The starting design was a 64-residue minibinder, a strand followed by two helices, set against a Sulfobacillus protein containing a molybdopterin-guanine dinucleotide biosynthesis protein B (MobB) domain.

Target sequence: MRVFHIVGYSNVGKTRLIESLCQHLKGRVLVLKFSHHSPSDRPGSDTDRFAAHHADTLLIQPGQTTWRSSLALPIDWPQVAQHFEWMIWEGGKHFPTPKIVFNSADILEHVSNIRLIIGPPSQKLSKVCVYTACLPLSEETRNKLAEYIIEKQQTLSFEWNDPSAHMVLHPEFRG

Starting design: SSGEPKEISINHTEEEKKALDELEERMKKNPGDDSKAAVRKYVNEFLGIREGILRRLAEQVARQ

Here is the predicted structure of the unmutated complex.
């Protein structure tokens, strides 16, 4: 399973880019969203946007996890990799995973393992791709950027093998 | 199909809340460590917590 990790402050366009990725990726996509919003707030339209592109969403909020799926319930974690070819992490900026970062305010000072910087012109850094554009991105730019990210996936993403995915389910476990 | 997307939620236990909070605090305290070992450690810890949450969610669905 291949994972894109996208971080940025609120209202920089993360959700719209993830929509474009869901639209351009071939295969099933799981969007993992880390949110600091309380579950008592109404769910944002973000999960509706991903569902419109047939992506499943796992929303992690303070005190609650929400699964949104059009097809399969329940989800067994050992089998998640078998259901999805792609995962997109939205938020969770403190993870040291390879990241695609929307450049706004001071975010570059607070994240590690940067692989792509999106937004206003920035100093070119060794081993870091830069996609210069005005924020918020236009629809045309989001689609071109999604194609660029997918083309550069070997650099801009990471593979994750769940340790429990090495368990072979023998026919005896069926019942 | 005409079916709407299904949405299921589960509240975290106090232990799960604590584990997620402590994981985030540990990552914040080590902001420059992006080694392969650090990535594996923090991601595996997160996935372990999430596996427990998702297993409880699956049990909840099975009882419906």
């Amino acid at each position: 399973m291949r994972v894109f990790h996208i971080v940025g402050y609120s209202n920089v366009g993360k959700t719209r880019l993830i929509e474009s990725l869901c639209q351009h990726l071939k295969g099933r996509v799981l969007v993992l969203k880390f949110s600091h919003h309380s579950p008592s707030d109404r769910p944002g339209s973000d999960t509706d946007r991903f569902a419109a592109h047939h992506a499943d969403t796992l929303l992690i909020q303070p005190g609650q996890t929400t699964w949104r799926s059009s097809l399969a319930l329940p989800i067994d974690w050992p089998q998640v990799a078998q259901h999805f070819e792609w995962m997109i992490w939205e938020g969770g900026k403190h993870f040291p995973t390879p990241k695609i970062v929307f450049n706004s305010a001071d975010i570059l000072e607070h994240v590690s393992n940067i692989r792509l910087i999106i937004g206003p012109p920035s100093q070119k850094l060794s081993k870091v791709c830069v996609y210069t554009a005005c924020l918020p991105l236009s629809e045309e730019t989001r689609n071109k950027l999604a194609e660029y990210i997918i083309e550069k996936q070997q650099t801009l993403s990471f593979e994750w093998n769940d340790p429990s995915a090495h368990m072979v389910l023998h026919p005896e476990f069926r019942g | 199909s005409s079916g709407e997307p299904k949405e299921i939620s589960i509240n975290h236990t106090e232990e799960e809340k604590k584990a997620l909070d402590e994981l985030e605090e540990r990552m914040k305290k080590n902001p420059g460590d992006d080694s392969k070992a650090a990535v594996r450690k923090y991601v595996n810890e997160f996935l372990g917590i999430r596996e427990g949450i998702l297993r409880r969610l699956a049990e909840q669905v099975a009882r419906q």

All structures and binding effects described here were computed, not measured in a laboratory. Residues belong to the binder unless identified as the target's.

The binder's strand paired with a target strand, with K6, I8 and I10 making backbone hydrogen bonds to target S69, W67 and T65. H12 held the end of this pairing at target G63. On the first helix, E24, M27 and K28 gathered around target H94. The second helix supplied a hydrophobic face, with F46 nestled among target L32, F34, I60, W89 and F95, and V43 and L47 against target W160.

## Candidate 1

With K17->Q + V61->W, the binder was predicted to bind equally well, so the starting design stayed. Q17 hydrogen-bonded to the backbone of target G63, which the lysine had rested against. Near the end of the second helix, W61 reached target W67 and L73, where valine had lacked a stable partner. The added aromatic contact brought no evident benefit.

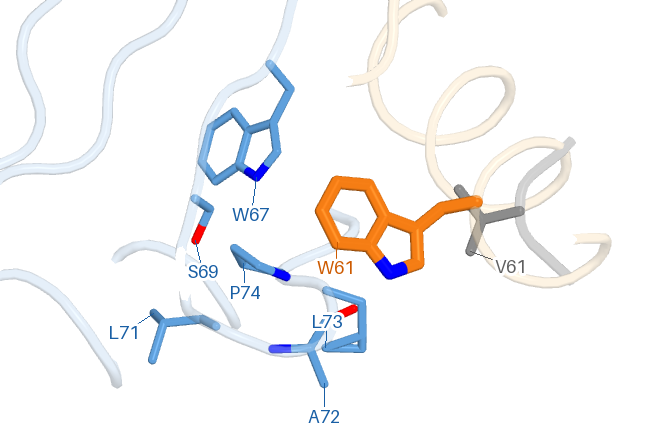
V61->W beside target W67 and L73, with the old side chain gray, the new one orange and target residues blue. Only one of the repeated predictions is pictured each time, with dashes for its possible hydrogen bonds; a bond that most other predictions lack is treated as absent in the text.

## Candidate 2

The predicted outcome for I8->H + P31->G was a gain, and both mutations were carried forward. H8 kept the backbone bond to target W67 but gave up isoleucine's contact with target L73. In the loop between the helices, G31 lost proline's faint touch on target S112. These contacts do not explain the gain, though glycine may have let the loop relax.

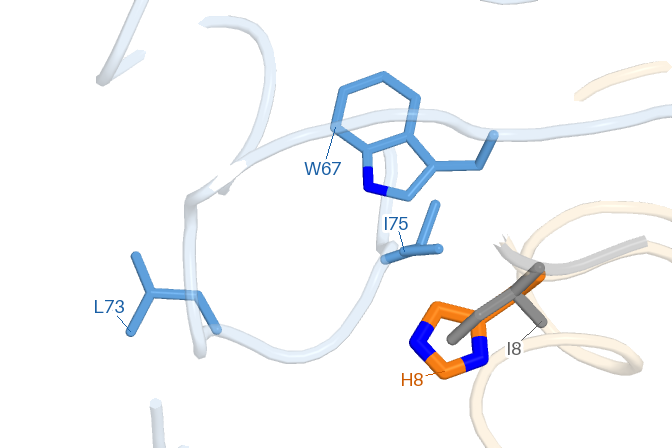
I8->H near target W67, L73 and I75.

## Candidate 3

Carrying M27->T + D34->Y + I53->M, the binder was expected to bind far less readily. T27 met target P96 instead of H94 and F95. Y34 spread over target P96, S112 and N113 but lost aspartate's hydrogen bond to the last, while M53 only grazed target T65, where isoleucine had sat firmly. Any of these changes could have contributed, and none was kept.

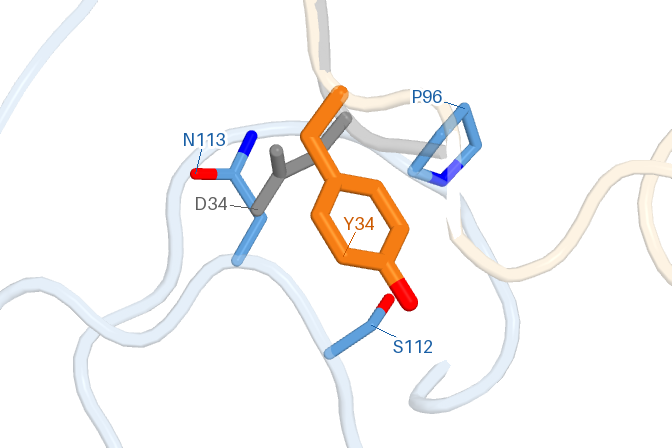
D34->Y with target P96, S112 and N113.

## Candidate 4

Here L47->I + R50->K kept modelled binding steady and was not adopted. I47 retained leucine's contacts with target W77 and W160. K50 stayed against target W77, adding contact with target I60 and a hydrogen bond to target T65. Both swaps preserved side-chain character, which probably made them easy to accommodate.

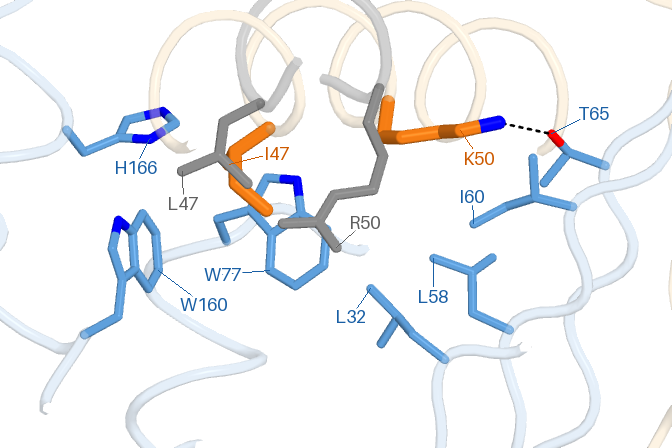
L47->I + R50->K among target I60, T65, W77 and W160.

## Candidate 5

Once D34->L + F46->Y + E51->D was made, the binder was predicted to bind worse, and the set was dropped. Y46 kept target F34 and F95 but lost target L32, I60 and W89, suggesting that a hydroxyl suited this hydrophobic pocket poorly. However, L34 also traded the hydrogen bond to target N113 for contact with target P96, so the cause was not isolated. D51 remained against target W77.

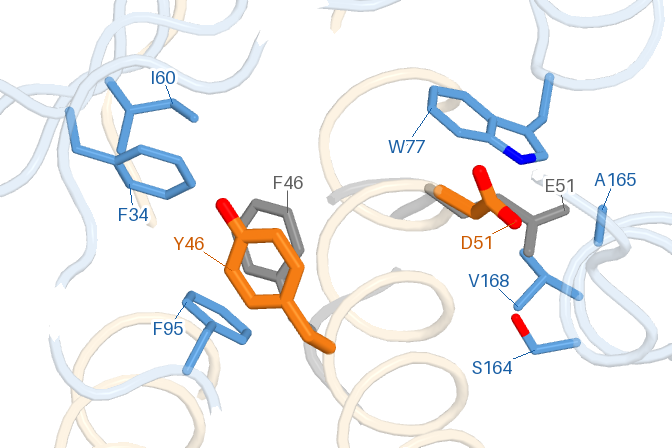
F46->Y + E51->D with target F34, I60, W77 and F95.

## Candidate 6

Against the best design so far, S2->E + E7->T + L47->F was a computed wash and was set aside. F47 extended leucine's contacts to target L32, M87 and W89, whereas T7 loosened glutamate's hold on target T66 and R68. Position 2 still only brushed target S70. A fuller hydrophobic fit may have offset weaker strand contacts.

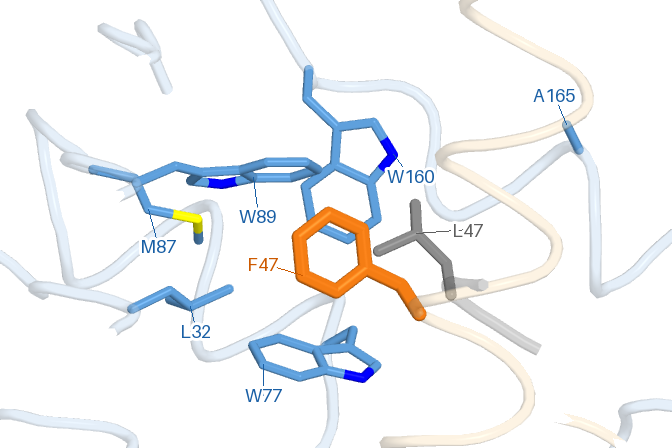
L47->F among target L32, W77, M87, W89 and W160.

## Candidate 7

With G31->Y + V39->I + R50->A, the binder was predicted to bind more readily and became the best design so far. Where glycine had made no lasting contact, Y31 lay against target H110 and V111 and hydrogen-bonded to the backbone of target E109 and V111. The larger I39 kept target P96 and T97 and added target L169. A50 barely reached target I60 and W77, giving up arginine's firmer contact with the tryptophan.

The first helix also engaged further, with L20 and D21 meeting target H36 and L23 meeting target F95. Removing a bulky charged residue may have helped the helices settle, but no single mutation could be credited.

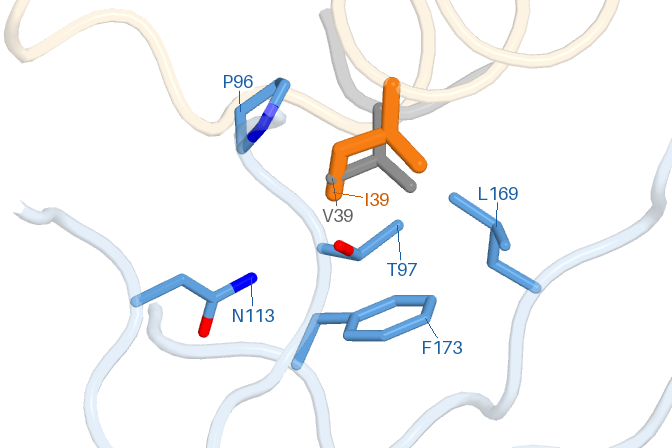
V39->I near target P96, T97 and L169.

## Candidate 8

Here A50->R + L57->I + A58->L lowered predicted binding and was discarded. The restored arginine met target I60 and hydrogen-bonded to target T65. Position 57 moved from target L73 to W67, while L58 kept alanine's partners, target L73 and P74. The binder shifted and L20 left target H36, perhaps because the added bulk changed how the second helix sat.

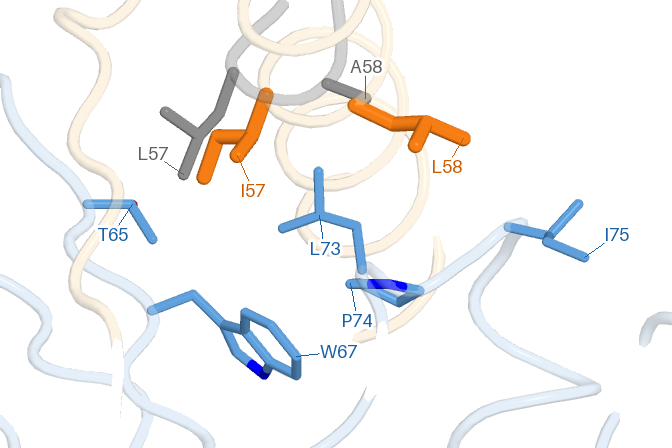
L57->I + A58->L beside target W67, L73 and P74.

## Candidate 9

Given D33->G + A50->P, the binder was expected to bind far worse, and neither mutation was kept. G33 lost a marginal contact with target P96. P50 pressed more closely on target I60 than alanine had, while L20, D21 and L23 lost contacts with target H36 and F95. Proline lacks the backbone amide hydrogen that a helix uses, so distortion of the second helix was a plausible cause.

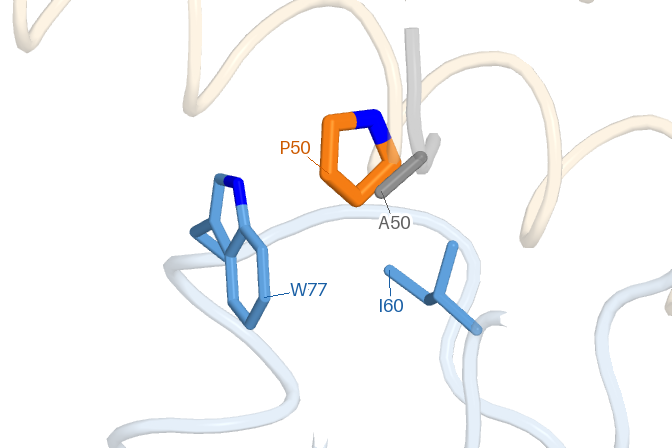
A50->P next to target I60 and W77.

## Candidate 10

The computed outcome for I10->A + N44->S was a large loss, and the pair was rejected. I10 had paired with target T65, and N44 had hydrogen-bonded to target H166 and the backbone of target M167. The candidate could not be placed reliably, leaving its contacts unknown. Alanine favors strands less than isoleucine, and serine has less reach than asparagine, so either could have mattered.

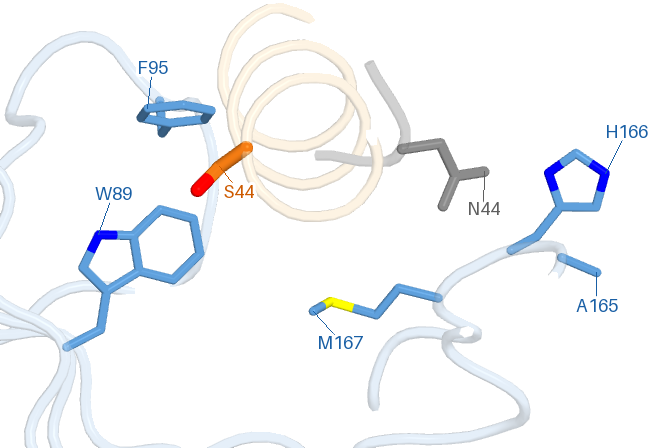
N44->S laid onto the earlier design's pose, near target H166 and M167.

## Candidate 11

Bearing M27->A + Y31->R + I39->V, the binder was modelled to bind as before, and nothing was carried forward. A27 still touched target H94 and F95, R31 replaced tyrosine's contacts with a backbone hydrogen bond to target S112, and V39 lost target L169. This suggested that neither Y31 nor I39 was essential, and that position 27 did not require methionine's length.

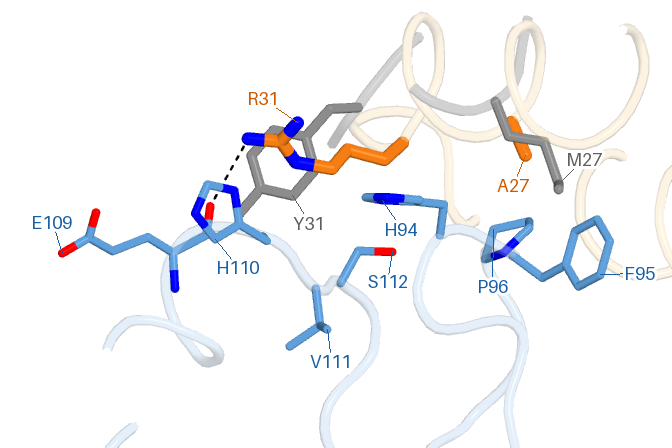
M27->A + Y31->R with target H94, F95, H110 and S112.

## Candidate 12

Here E7->Q + D21->H left predicted binding steady and was not retained. Q7 kept target T66 but lost target T47 and R68, and H21 gave up aspartate's hydrogen bond to target H36. Both acidic side chains therefore appeared replaceable, although new contacts, such as K36 with target S164, may have compensated.

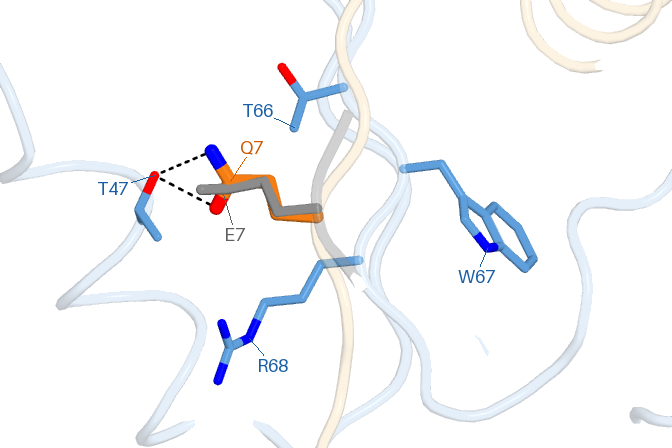
E7->Q near target T47, T66 and R68.

## Candidate 13

With K28->H + A38->L + L47->V, the binder was expected to bind equally well, leaving the best design so far unchanged. H28 stayed on target H94, and L38 lost alanine's slight touch on target P96. V47 lost a backbone hydrogen bond to target W77 but still lay against it and target W160, so a smaller hydrophobic residue seemed sufficient.

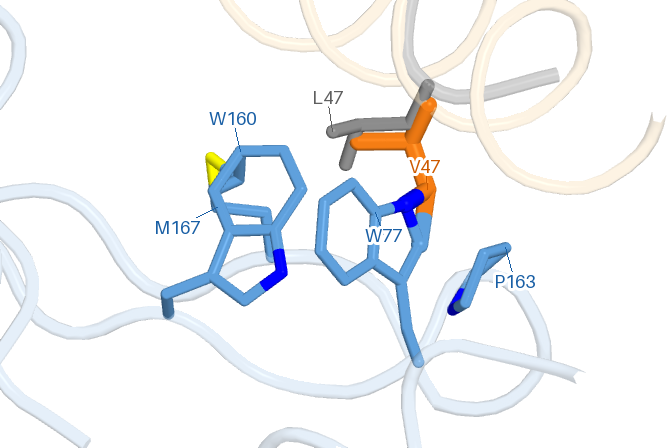
L47->V beside target W77 and W160.

## Candidate 14

The predicted result for H12->N + D33->Y was a wash, and the pair was passed over. N12 preserved histidine's hydrogen bonds to target G63 and T65, and bonded to the backbone of target Q61 and P62 in place of Q64. Its amide apparently filled the same polar role. Y33, like aspartate, only skimmed target P96.

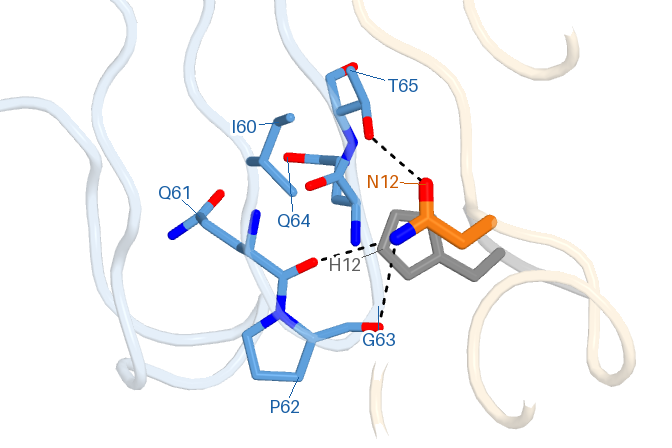
H12->N among target Q61, P62, G63, Q64 and T65.

## Candidate 15

After I10->T + K28->E + Y31->R, the binder was computed to bind as before, and the set was not kept. T10 maintained the backbone pairing with target T65, plausibly because threonine, like isoleucine, is beta-branched and suits strands. E28 stayed against target H94 despite the charge reversal. R31 hydrogen-bonded to target H110 in place of tyrosine's bonds to the nearby backbone.

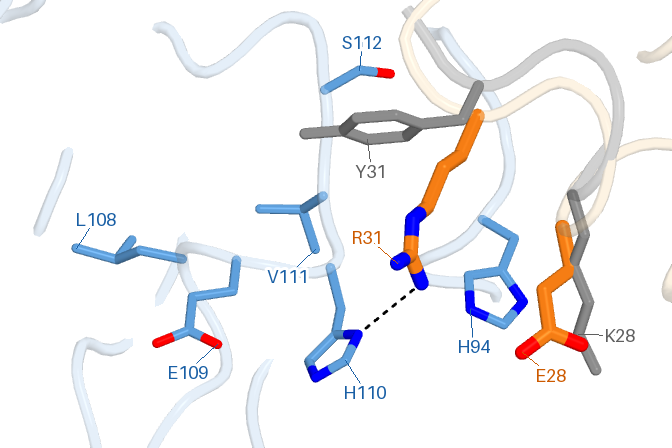
K28->E + Y31->R with target H94, H110 and V111.

## Candidate 16

Here E51->R + L57->E + V61->T held modelled binding level and was not adopted. R51 stayed on target W77 and added a salt bridge to target D76. E57 still met target L73, which position 61 no longer brushed. The new charge pair gave no net advantage, possibly offset by placing glutamate against a hydrophobic residue.

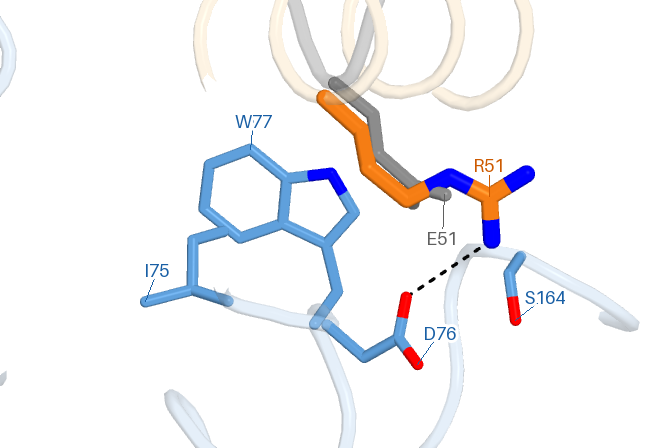
E51->R near target D76 and W77.

## Candidate 17

Carrying L20->F + Y31->R, the binder was predicted to bind about as readily, so neither mutation was kept. F20 met target I60 instead of F34 and H36, and R31 leaned on target H110 without tyrosine's hydrogen bonds. Elsewhere, R40 gained a salt bridge to target D162. The interface seemed able to absorb this exchange of contacts.

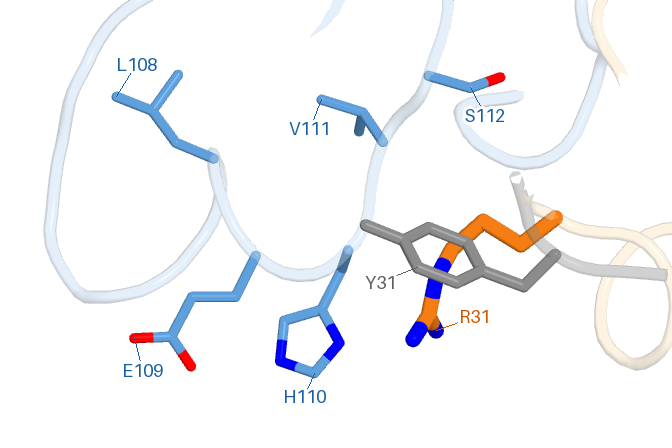
Y31->R beside target E109, H110 and V111.

## The resulting design

The best design overall was candidate 7, which differed from the start by I8->H + P31->Y + V39->I + R50->A. It was predicted to bind better than the starting design, and its interface was modelled with confidence.

Final design: SSGEPKEHSINHTEEEKKALDELEERMKKNYGDDSKAAIRKYVNEFLGIAEGILRRLAEQVARQ

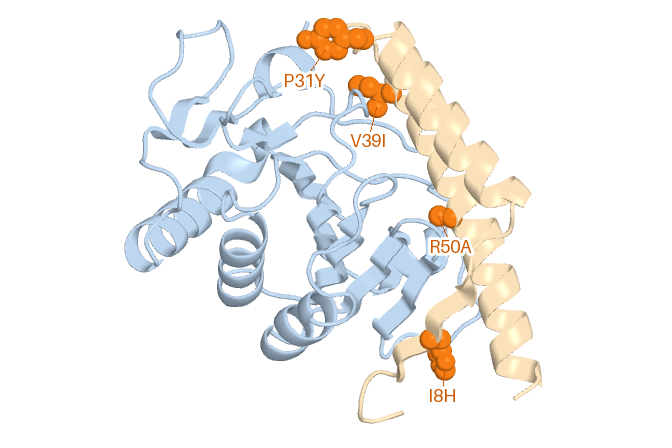
The whole final complex, with the target pale blue, the binder pale orange and side chains that differ from the start as orange spheres.

## What this target wants

The predictions favored a binder strand paired with target T65 to S69, with a beta-branched residue at position 10 and a hydrogen-bonding histidine or asparagine at 12. On the second helix, they favored phenylalanine at 46 in the target's hydrophobic pocket, valine or isoleucine at 39, and a hydrophobic residue at 47, where sizes from valine to phenylalanine were tolerated. The best design also had asparagine at 44, reaching target H166 and M167, and a small, helix-friendly alanine at 50. Tyrosine or arginine served at 31, while positions 7, 21, 28 and 51 tolerated changes of charge.

The predictions argued most strongly against proline at 50, shortening I10 and N44 together to alanine and serine, and the combination of T27, Y34 and M53. Tyrosine at 46 and added bulk at 50 and 58 also accompanied losses, as did both replacements of D34. Each warning came from combined mutations, so individual blame remains an inference. Extra contacts alone often left predicted binding unchanged, and preserving the strand pairing and the seating of the second helix appeared to matter more.